Reading a Binding Interface Through Its Mutations: A Minibinder on a Thioredoxin Family Protein

The target is a thioredoxin family protein from an unclassified Algoriphagus, and the binder is a 94-residue minibinder that lays two helices across it. The site poses a mixed chemical problem. Much of it is greasy, which calls for nonpolar side chains, yet the neighboring loop exposes backbone polar groups that need hydrogen-bonding partners, and positive charges sit close by. All structures here are models, and every effect on binding comes from a computed interface score, not from an experiment.

Target sequence: MSTLPKTKVKILHSSCCSIFPPIREQVERVAAGKNIQVEVEELSEMKDTMLYGALRFPSLVIHGKVYSYDEYAEDEKLVALLK
Starting binder sequence: NNNAGLSKKELRKIVREFREIVKKAIKNFGKNYAEEIKTQADKRRLVARQRKVKIRQMKDWVDSQKGVSEKAKSELKRRLEAVIEEELEKFLAQ

On the target, Met46, Met50 and Leu51 form a helical nonpolar patch, flanked by Lys47, Thr49 and Tyr52. The loop that follows runs through Gly53, Ala54, Leu55, Arg56 and Phe57. In the starting model, binder helix 1 covered the patch with Phe18, Ile21 and Ala25, while its Asn28, Asn32 and Tyr33 hydrogen-bonded to target backbone. Binder helix 2 added Gln50, Val53, Lys54, Gln57 and Trp61. This starting binder was the first working design.

Trial 1. Three mutations were made together: isoleucine 21 to leucine, lysine 54 to tyrosine and glutamine 57 to asparagine. Ile21 had touched target Lys47 and Met50; Lys54 had contacted Met50 and hydrogen-bonded to its backbone; Gln57 had hydrogen-bonded to Thr49 and lain against Met50 and Phe57. The set is predicted to destabilize the complex, so the working design stayed as it was. The model gave no reliable placement for the new side chains. Asparagine is shorter than glutamine and may have fallen short of Thr49, but the three effects cannot be separated.

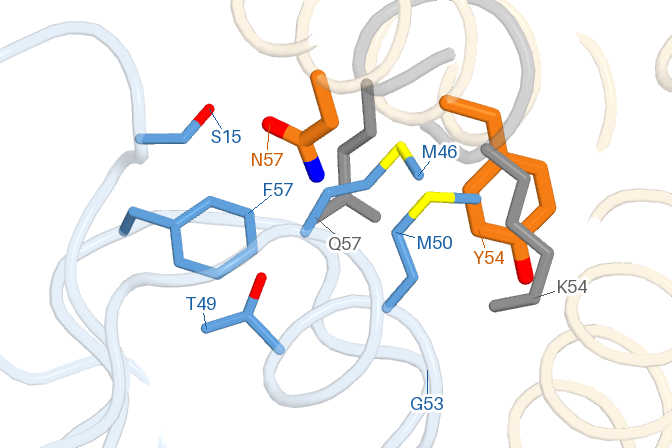
Glutamine 57 to asparagine and lysine 54 to tyrosine near target Thr49, Met50 and Phe57, with old side chains gray, new ones orange and target residues blue. In every panel, a dashed line is a polar contact in that particular model; the description keeps to bonds found in a majority of the models.

Trial 2. The mutation was valine 53 to leucine, on helix 2, where Val53 had rested against target Leu55. The variant scores below the working design, which was kept. Its pose was too uncertain for new contacts to be read. Leucine is larger than valine, and the space beside Leu55 may not have admitted the extra bulk.

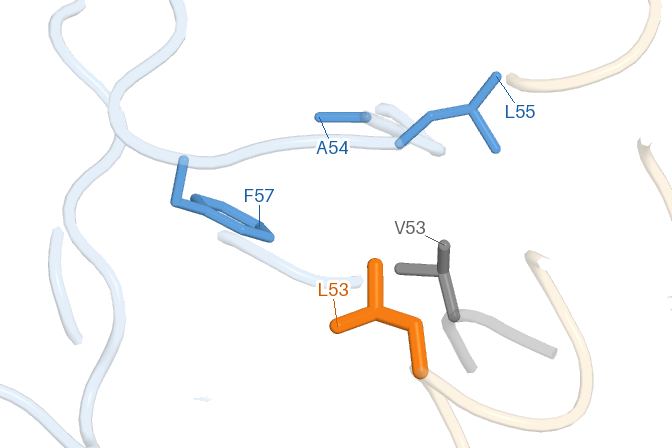
Valine 53 to leucine, shown with target Ala54, Leu55 and Phe57.

Trial 3. Lysine 54 to glycine removed a side chain that had touched target Met50 and hydrogen-bonded to its backbone. The mutation is predicted to be tolerated, with little change either way, and the working design was retained. Gly54 made only marginal contact with Met50. Binder Tyr33 and Gln50 lost their hydrogen bonds to the backbone of Gly53, while Asn28 gained contact with Tyr52, and Phe29 and Tyr33 with Leu55. These gains and losses may have roughly balanced.

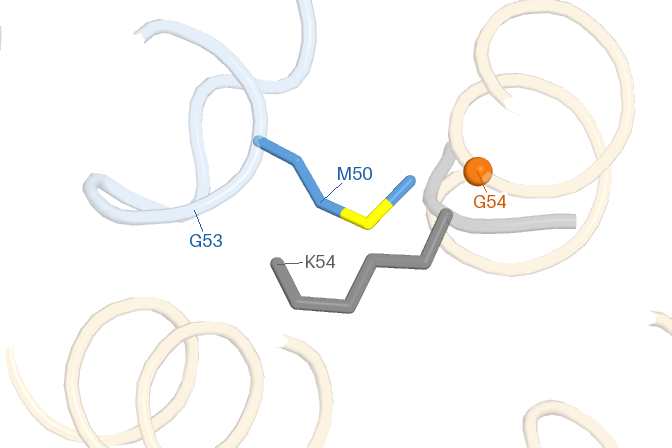
Lysine 54 to glycine, shown with target Met50 and Gly53.

Trial 4. Asparagine 3 to serine, asparagine 28 to threonine, glutamine 50 to asparagine and lysine 54 to leucine were combined. Asn3 had no steady target contact. The other three had each hydrogen-bonded to target backbone, at Leu51, Gly53 and Met50 respectively. Predicted affinity is lower, and the working design did not change. No trustworthy pose emerged. Shorter or nonpolar replacements may have given up some of those hydrogen bonds, though no single mutation can be blamed.

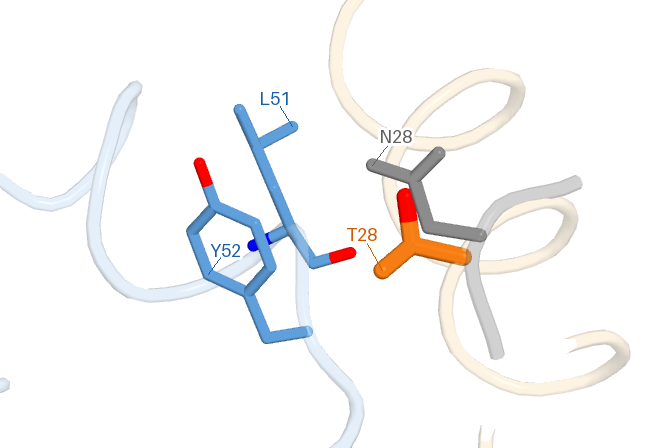
Asparagine 28 to threonine near target Leu51 and Tyr52, with the variant laid onto the earlier design's pose.

Trial 5. The mutations were phenylalanine 18 to tyrosine, glutamic acid 36 to leucine, valine 53 to proline and methionine 58 to phenylalanine. Phe18 had covered target Met46 and Met50, Val53 had touched Leu55, Met58 had only grazed the two methionines, and Glu36 had made no steady contact. Together they are predicted to be severely damaging, and the set was dropped. The new contacts could not be resolved. Proline tends to disrupt helices, and position 53 lies within one, so it is a plausible contributor, not a proven one.

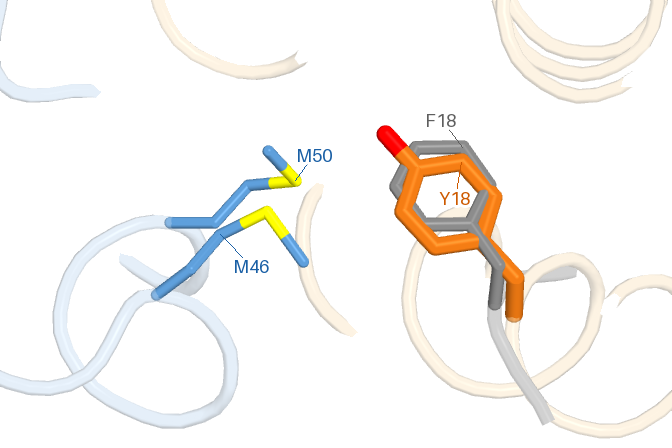
Phenylalanine 18 to tyrosine near target Met46 and Met50, with the variant laid onto the earlier design's pose.

Trial 6. Glutamine 50 to leucine replaced a side chain that had hydrogen-bonded to the backbone of target Gly53 and lain against Gly53 and Leu55. On its own, this mutation is predicted to destabilize the complex; the working design stood. The variant's pose was not dependable. Leucine cannot form the hydrogen bond, which probably cost more than its nonpolar surface returned.

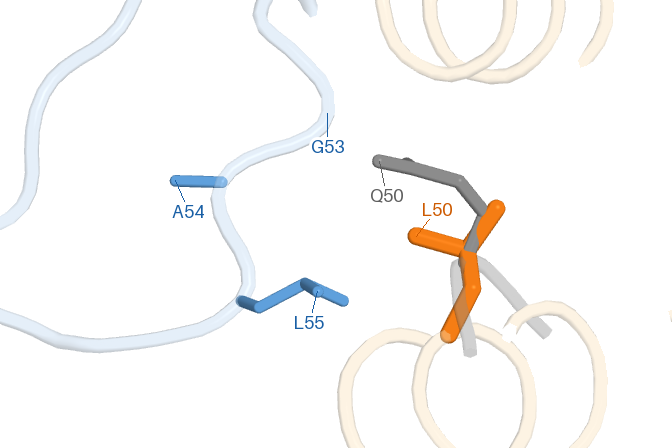
Glutamine 50 to leucine, shown with target Gly53, Ala54 and Leu55.

Trial 7. Lysine 54 to glutamine was tried next, at the position whose lysine had touched target Met50 and hydrogen-bonded to its backbone. The mutation is predicted to stabilize the complex by a large margin, and it became the new working design. Gln54 kept its contact with Met50 but not the hydrogen bond. Elsewhere, the gains by Asn28, Phe29 and Tyr33 matched those seen with glycine, so they alone do not explain the result. More likely, glutamine helped by keeping contact with Met50 without placing a positive charge there.

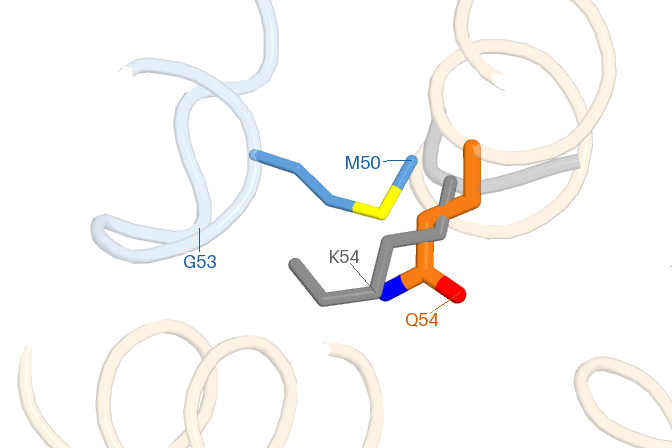
Lysine 54 to glutamine, shown with target Met50 and Gly53.

Trial 8. Glutamic acid 10 to glutamine removed a negative charge from helix 1, at a residue with no steady target contact. The variant scores about level with the working design, which was kept. Gln10 likewise made no steady contact, and a residue this detached from the interface would be expected to matter little.

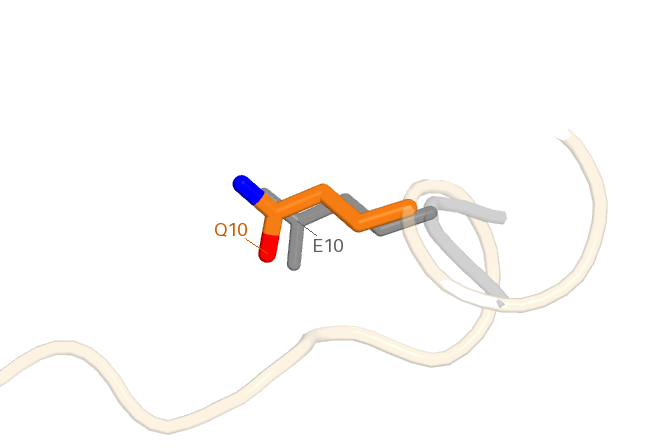
Glutamic acid 10 to glutamine, with no target residue close enough to be drawn.

Trial 9. Arginine 49 to glutamic acid, lysine 52 to glycine and glutamine 54 to methionine were introduced together. Arg49 had touched target Leu55 while sitting close to the like-charged Arg56; Lys52 had no steady contact; Gln54 had lain against Met50. Predicted affinity is higher, and all three mutations were carried forward. Glu49 formed a salt bridge with Arg56, and Met54 still covered Met50. Asn32 gained a hydrogen bond to the backbone of Gly53, while Gln50 lost one to that of Ala54. Swapping repulsion for attraction at Arg56 is a likely part of the gain, but the trial does not isolate it.

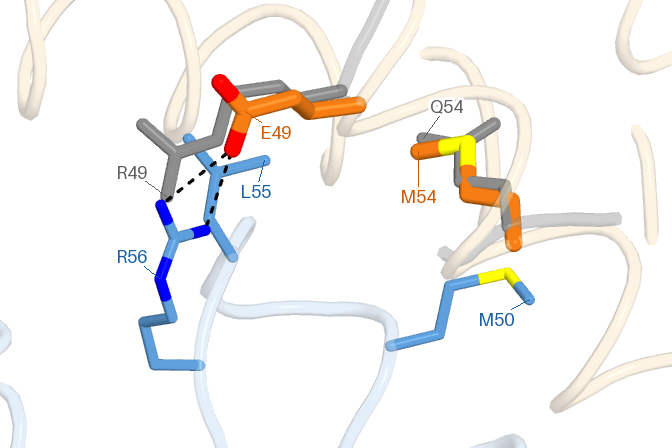
Arginine 49 to glutamic acid and glutamine 54 to methionine, shown with target Met50, Leu55 and Arg56.

Trial 10. Alanine 25 to lysine, asparagine 28 to leucine and tyrosine 33 to methionine all fell on helix 1. Ala25 had nestled against target Met50 and Leu51; Asn28 had hydrogen-bonded to the backbone of Leu51 and touched Tyr52; Tyr33 had lain against Leu55. The combination scores far below the working design and was not adopted. The model did not settle on a reliable arrangement. A long, charged lysine is a poor substitute for a small alanine against nonpolar residues, which may account for part of the loss.

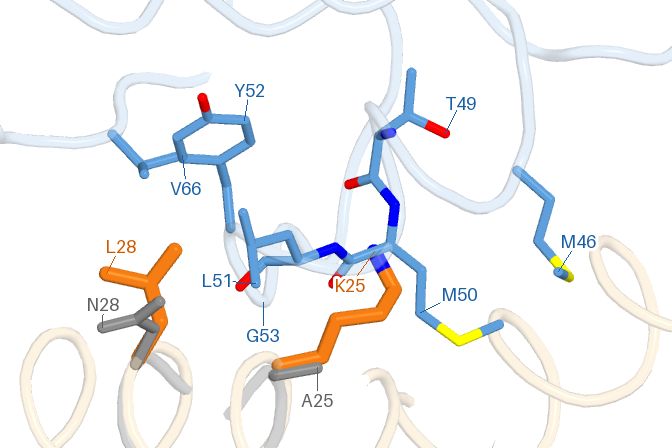
Alanine 25 to lysine and asparagine 28 to leucine near target Met50, Leu51 and Tyr52, with the variant laid onto the earlier design's pose.

Trial 11. Glutamine 50 to leucine was tested again, now in the altered background. Gln50 still hydrogen-bonded to the backbone of target Gly53 and touched Leu55. This time the mutation is predicted to be tolerated, with no clear change, and the working design remained. Leu50 lay against Gly53 and Leu55, and Glu49 also gained contact with Leu55, but Asn32 lost its hydrogen bond to Gly53. Added nonpolar contact may have offset the lost hydrogen bonds. The contacts do not show why the earlier background was less forgiving.

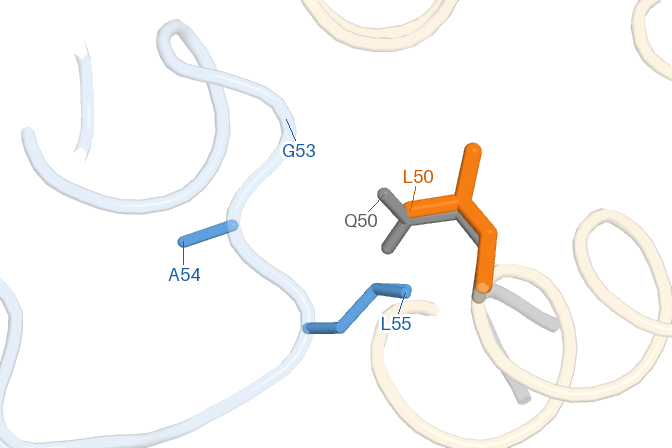
Glutamine 50 to leucine in the later background, shown with target Gly53, Ala54 and Leu55.

Trial 12. The mutations were phenylalanine 18 to tyrosine, lysine 24 to leucine, phenylalanine 29 to tryptophan and methionine 58 to lysine. Phe18 had covered target Met46 and Met50, Lys24 had touched Leu51, Phe29 had touched Leu55, and Met58 had barely reached the methionines. The set is predicted to be highly damaging, and the working design was unchanged. No new contacts could be assigned with confidence. Adding a hydroxyl and a positive charge near the two methionines may have hurt, but the mutations were not tested apart.

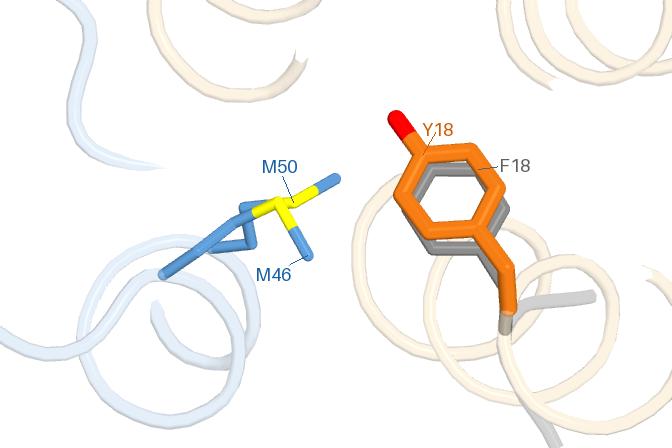
Phenylalanine 18 to tyrosine in the later background, shown with target Met46 and Met50.

Trial 13. Phenylalanine 29 to leucine, glutamine 50 to tyrosine and tryptophan 61 to serine were combined. Phe29 had rested on target Leu55, Gln50 had hydrogen-bonded to the backbone of Gly53 and touched Leu55, and Trp61 had covered Met46. Taken together they are predicted to be neutral, and the working design was kept. Leu29 made only slight contact with Gly53, but Tyr50 lay against Gly53 and Leu55, and Ser61 still touched Met46. Ile21 gained contact with Leu51, and Glu49 with Leu55. Tyrosine's large aromatic ring may have made up for contact lost at position 29.

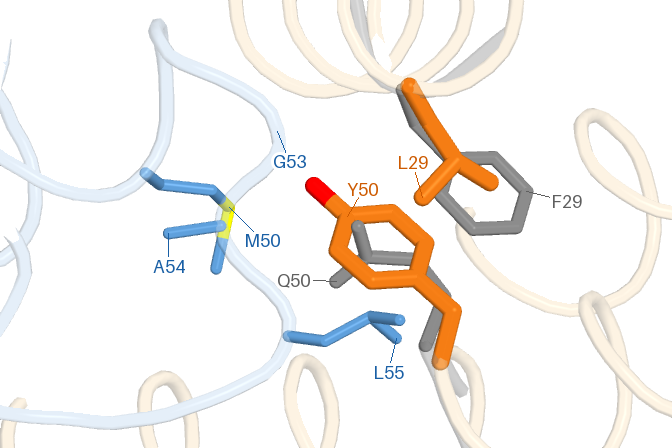
Glutamine 50 to tyrosine and phenylalanine 29 to leucine, shown with target Met50, Gly53, Ala54 and Leu55.

Trial 14. Isoleucine 21 to leucine returned, alongside isoleucine 37 to methionine, arginine 56 to lysine and lysine 59 to glutamic acid. Ile21 had touched target Lys47 and Met50; the other three had no steady contact. The set is predicted to be advantageous, and it became the new working design. Leu21 kept both contacts and added Leu51, binder Lys56 came marginally near Cys16, and Tyr33 gained a hydrogen bond to the backbone of Leu55. The wider nonpolar contact of Leu21 may have helped, though the credit is shared.

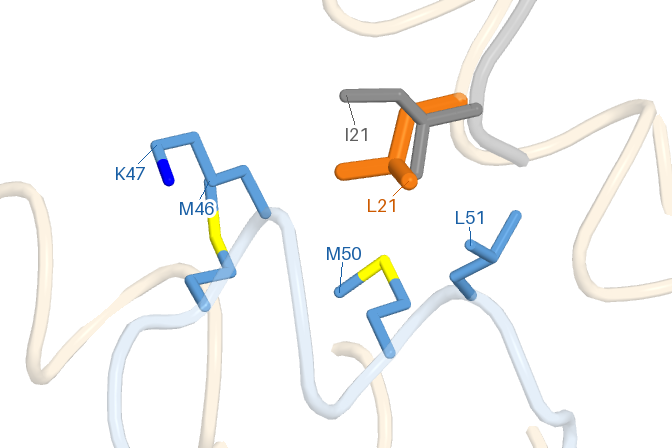
Isoleucine 21 to leucine, shown with target Met46, Lys47, Met50 and Leu51.

Trial 15. Phenylalanine 29 to lysine replaced an aromatic side chain that had lain against target Gly53 and Leu55. The variant scores below the working design and was set aside. Lys29 only skimmed Gly53 and Val66. Around it, Lys24 lost Leu51, Asn28 lost Tyr52, and Asn32 exchanged its hydrogen bond to the backbone of Tyr52 for one to Gly64. A charged, flexible side chain probably could not replace phenylalanine's nonpolar contact.

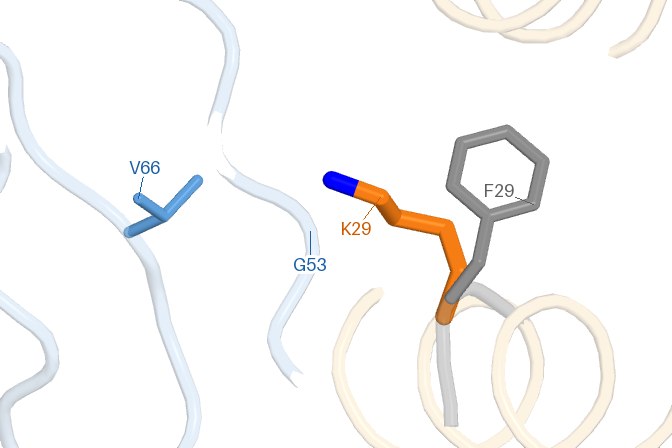
Phenylalanine 29 to lysine near target Gly53 and Val66, with the old binder laid onto the new pose.

Trial 16. The mutations were phenylalanine 18 to arginine, alanine 25 to glycine and valine 53 to isoleucine. Phe18 had covered target Met46 and Met50, Ala25 had touched Met50 and Leu51, and Val53 had touched Leu55 and Phe57. Predicted affinity is much lower, and the working design held. Arg18 kept Met46 but lost Met50, Gly25 made only faint contacts, and Ile53 kept both of its partners. Exchanging a nonpolar ring for a positive charge at position 18 is a probable contributor, but not an isolated one.

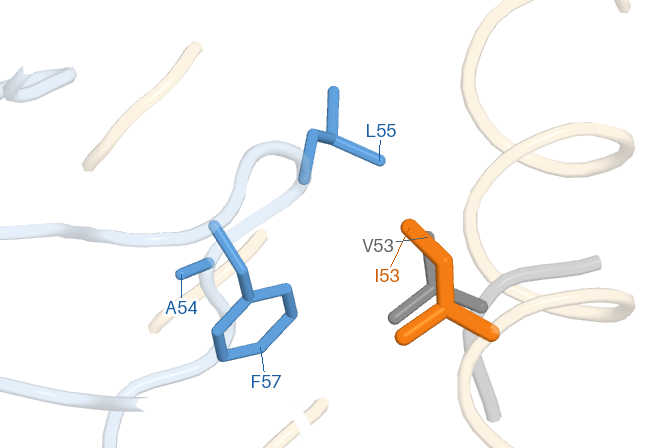
Valine 53 to isoleucine, shown with target Ala54, Leu55 and Phe57.

Trial 17. Asparagine 32 to methionine altered a side chain that had hydrogen-bonded to the backbone of target Tyr52 and Gly53 and touched Val66. The single mutation is predicted to be damaging, and the working design was retained. Met32 still touched Val66, but both hydrogen bonds were gone, and Val53 lost its contact with Phe57. Methionine's nonpolar side chain could not satisfy the exposed backbone, which likely explains the drop.

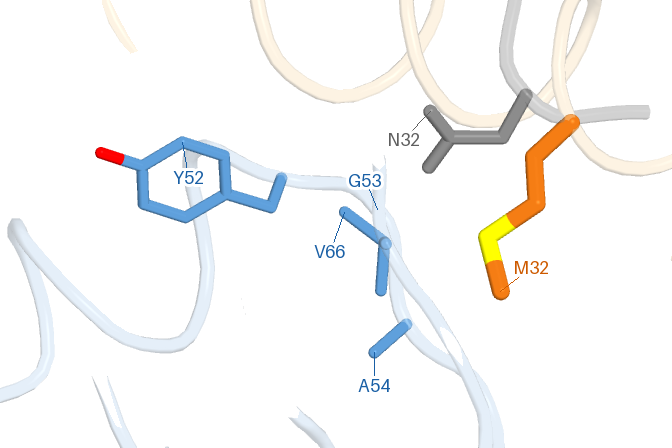
Asparagine 32 to methionine, shown with target Tyr52, Gly53, Ala54 and Val66.

Trial 18. Lysine 24 to arginine, alanine 25 to phenylalanine, asparagine 28 to glutamine and phenylalanine 29 to histidine were combined. Lys24 had touched target Leu51; Ala25, Met50 and Leu51; Asn28 had hydrogen-bonded to the backbone of Leu51 and touched Tyr52; Phe29 had lain against Gly53 and Leu55. The set is predicted to destabilize the complex strongly, and it was not carried forward. The modelled pose was too unsure to interpret. Phenylalanine is much bulkier than alanine and may have crowded the helix against the target, though the other changes could also have contributed.

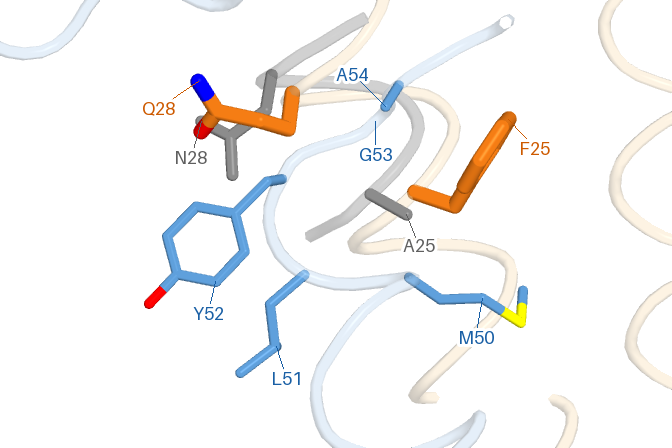
Alanine 25 to phenylalanine and asparagine 28 to glutamine, shown with target Met50, Leu51, Tyr52 and Gly53.

The best design overall was the one reached in Trial 14, which scores far above the starting binder. It differs from the start at positions 21, 37, 49, 52, 54, 56 and 59.

Final binder sequence: NNNAGLSKKELRKIVREFRELVKKAIKNFGKNYAEEMKTQADKRRLVAEQRGVMIKQMEDWVDSQKGVSEKAKSELKRRLEAVIEEELEKFLAQ

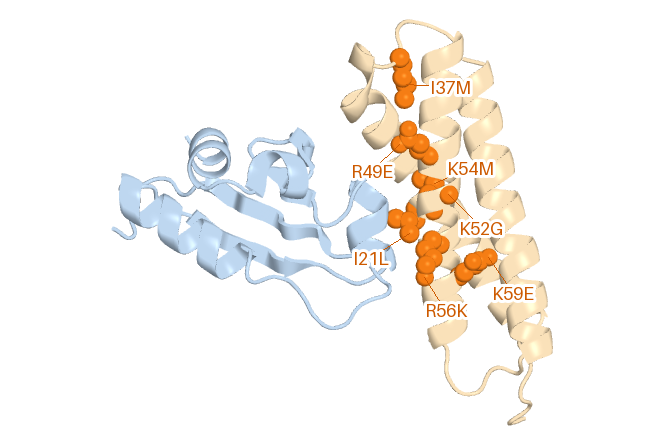
The whole final complex, with the target pale blue, the binder pale orange and the side chains that differ from the start as orange spheres.

What the predictions favor is a nonpolar surface with polar groups at chosen points. Against target Met46, Met50 and Leu51, they favor phenylalanine at binder position 18, leucine at 21 and a small alanine at 25. Every set that altered Phe18 or Ala25 fared far worse, although never with either mutation alone. Position 29 wants a nonpolar side chain: lysine alone was harmful, while leucine was tolerated within a set.

Where the target exposes backbone, the predictions favor side chains that can hydrogen-bond. Asn32 has the clearest support, since methionine alone was damaging there. Asn28 and Gln57 fit the same pattern, but were changed only in groups. Position 50 depends on context, as leucine hurt in one background and was tolerated in another.

On helix 2, position 54 favors an uncharged side chain that still reaches Met50. Glutamine alone far outscored lysine, glycine merely matched it, and methionine belonged to a successful set; tyrosine and leucine appeared only in unsuccessful ones, so being uncharged is not enough. Position 53 favors valine, since leucine alone was worse and the sets with proline or isoleucine much worse. Glutamic acid at 49 suits target Arg56, with its share of the credit unproven. The things to avoid are positive charge against the methionine patch or near Arg56, added bulk at positions 25 and 53, and nonpolar replacements that leave the loop's backbone without a partner.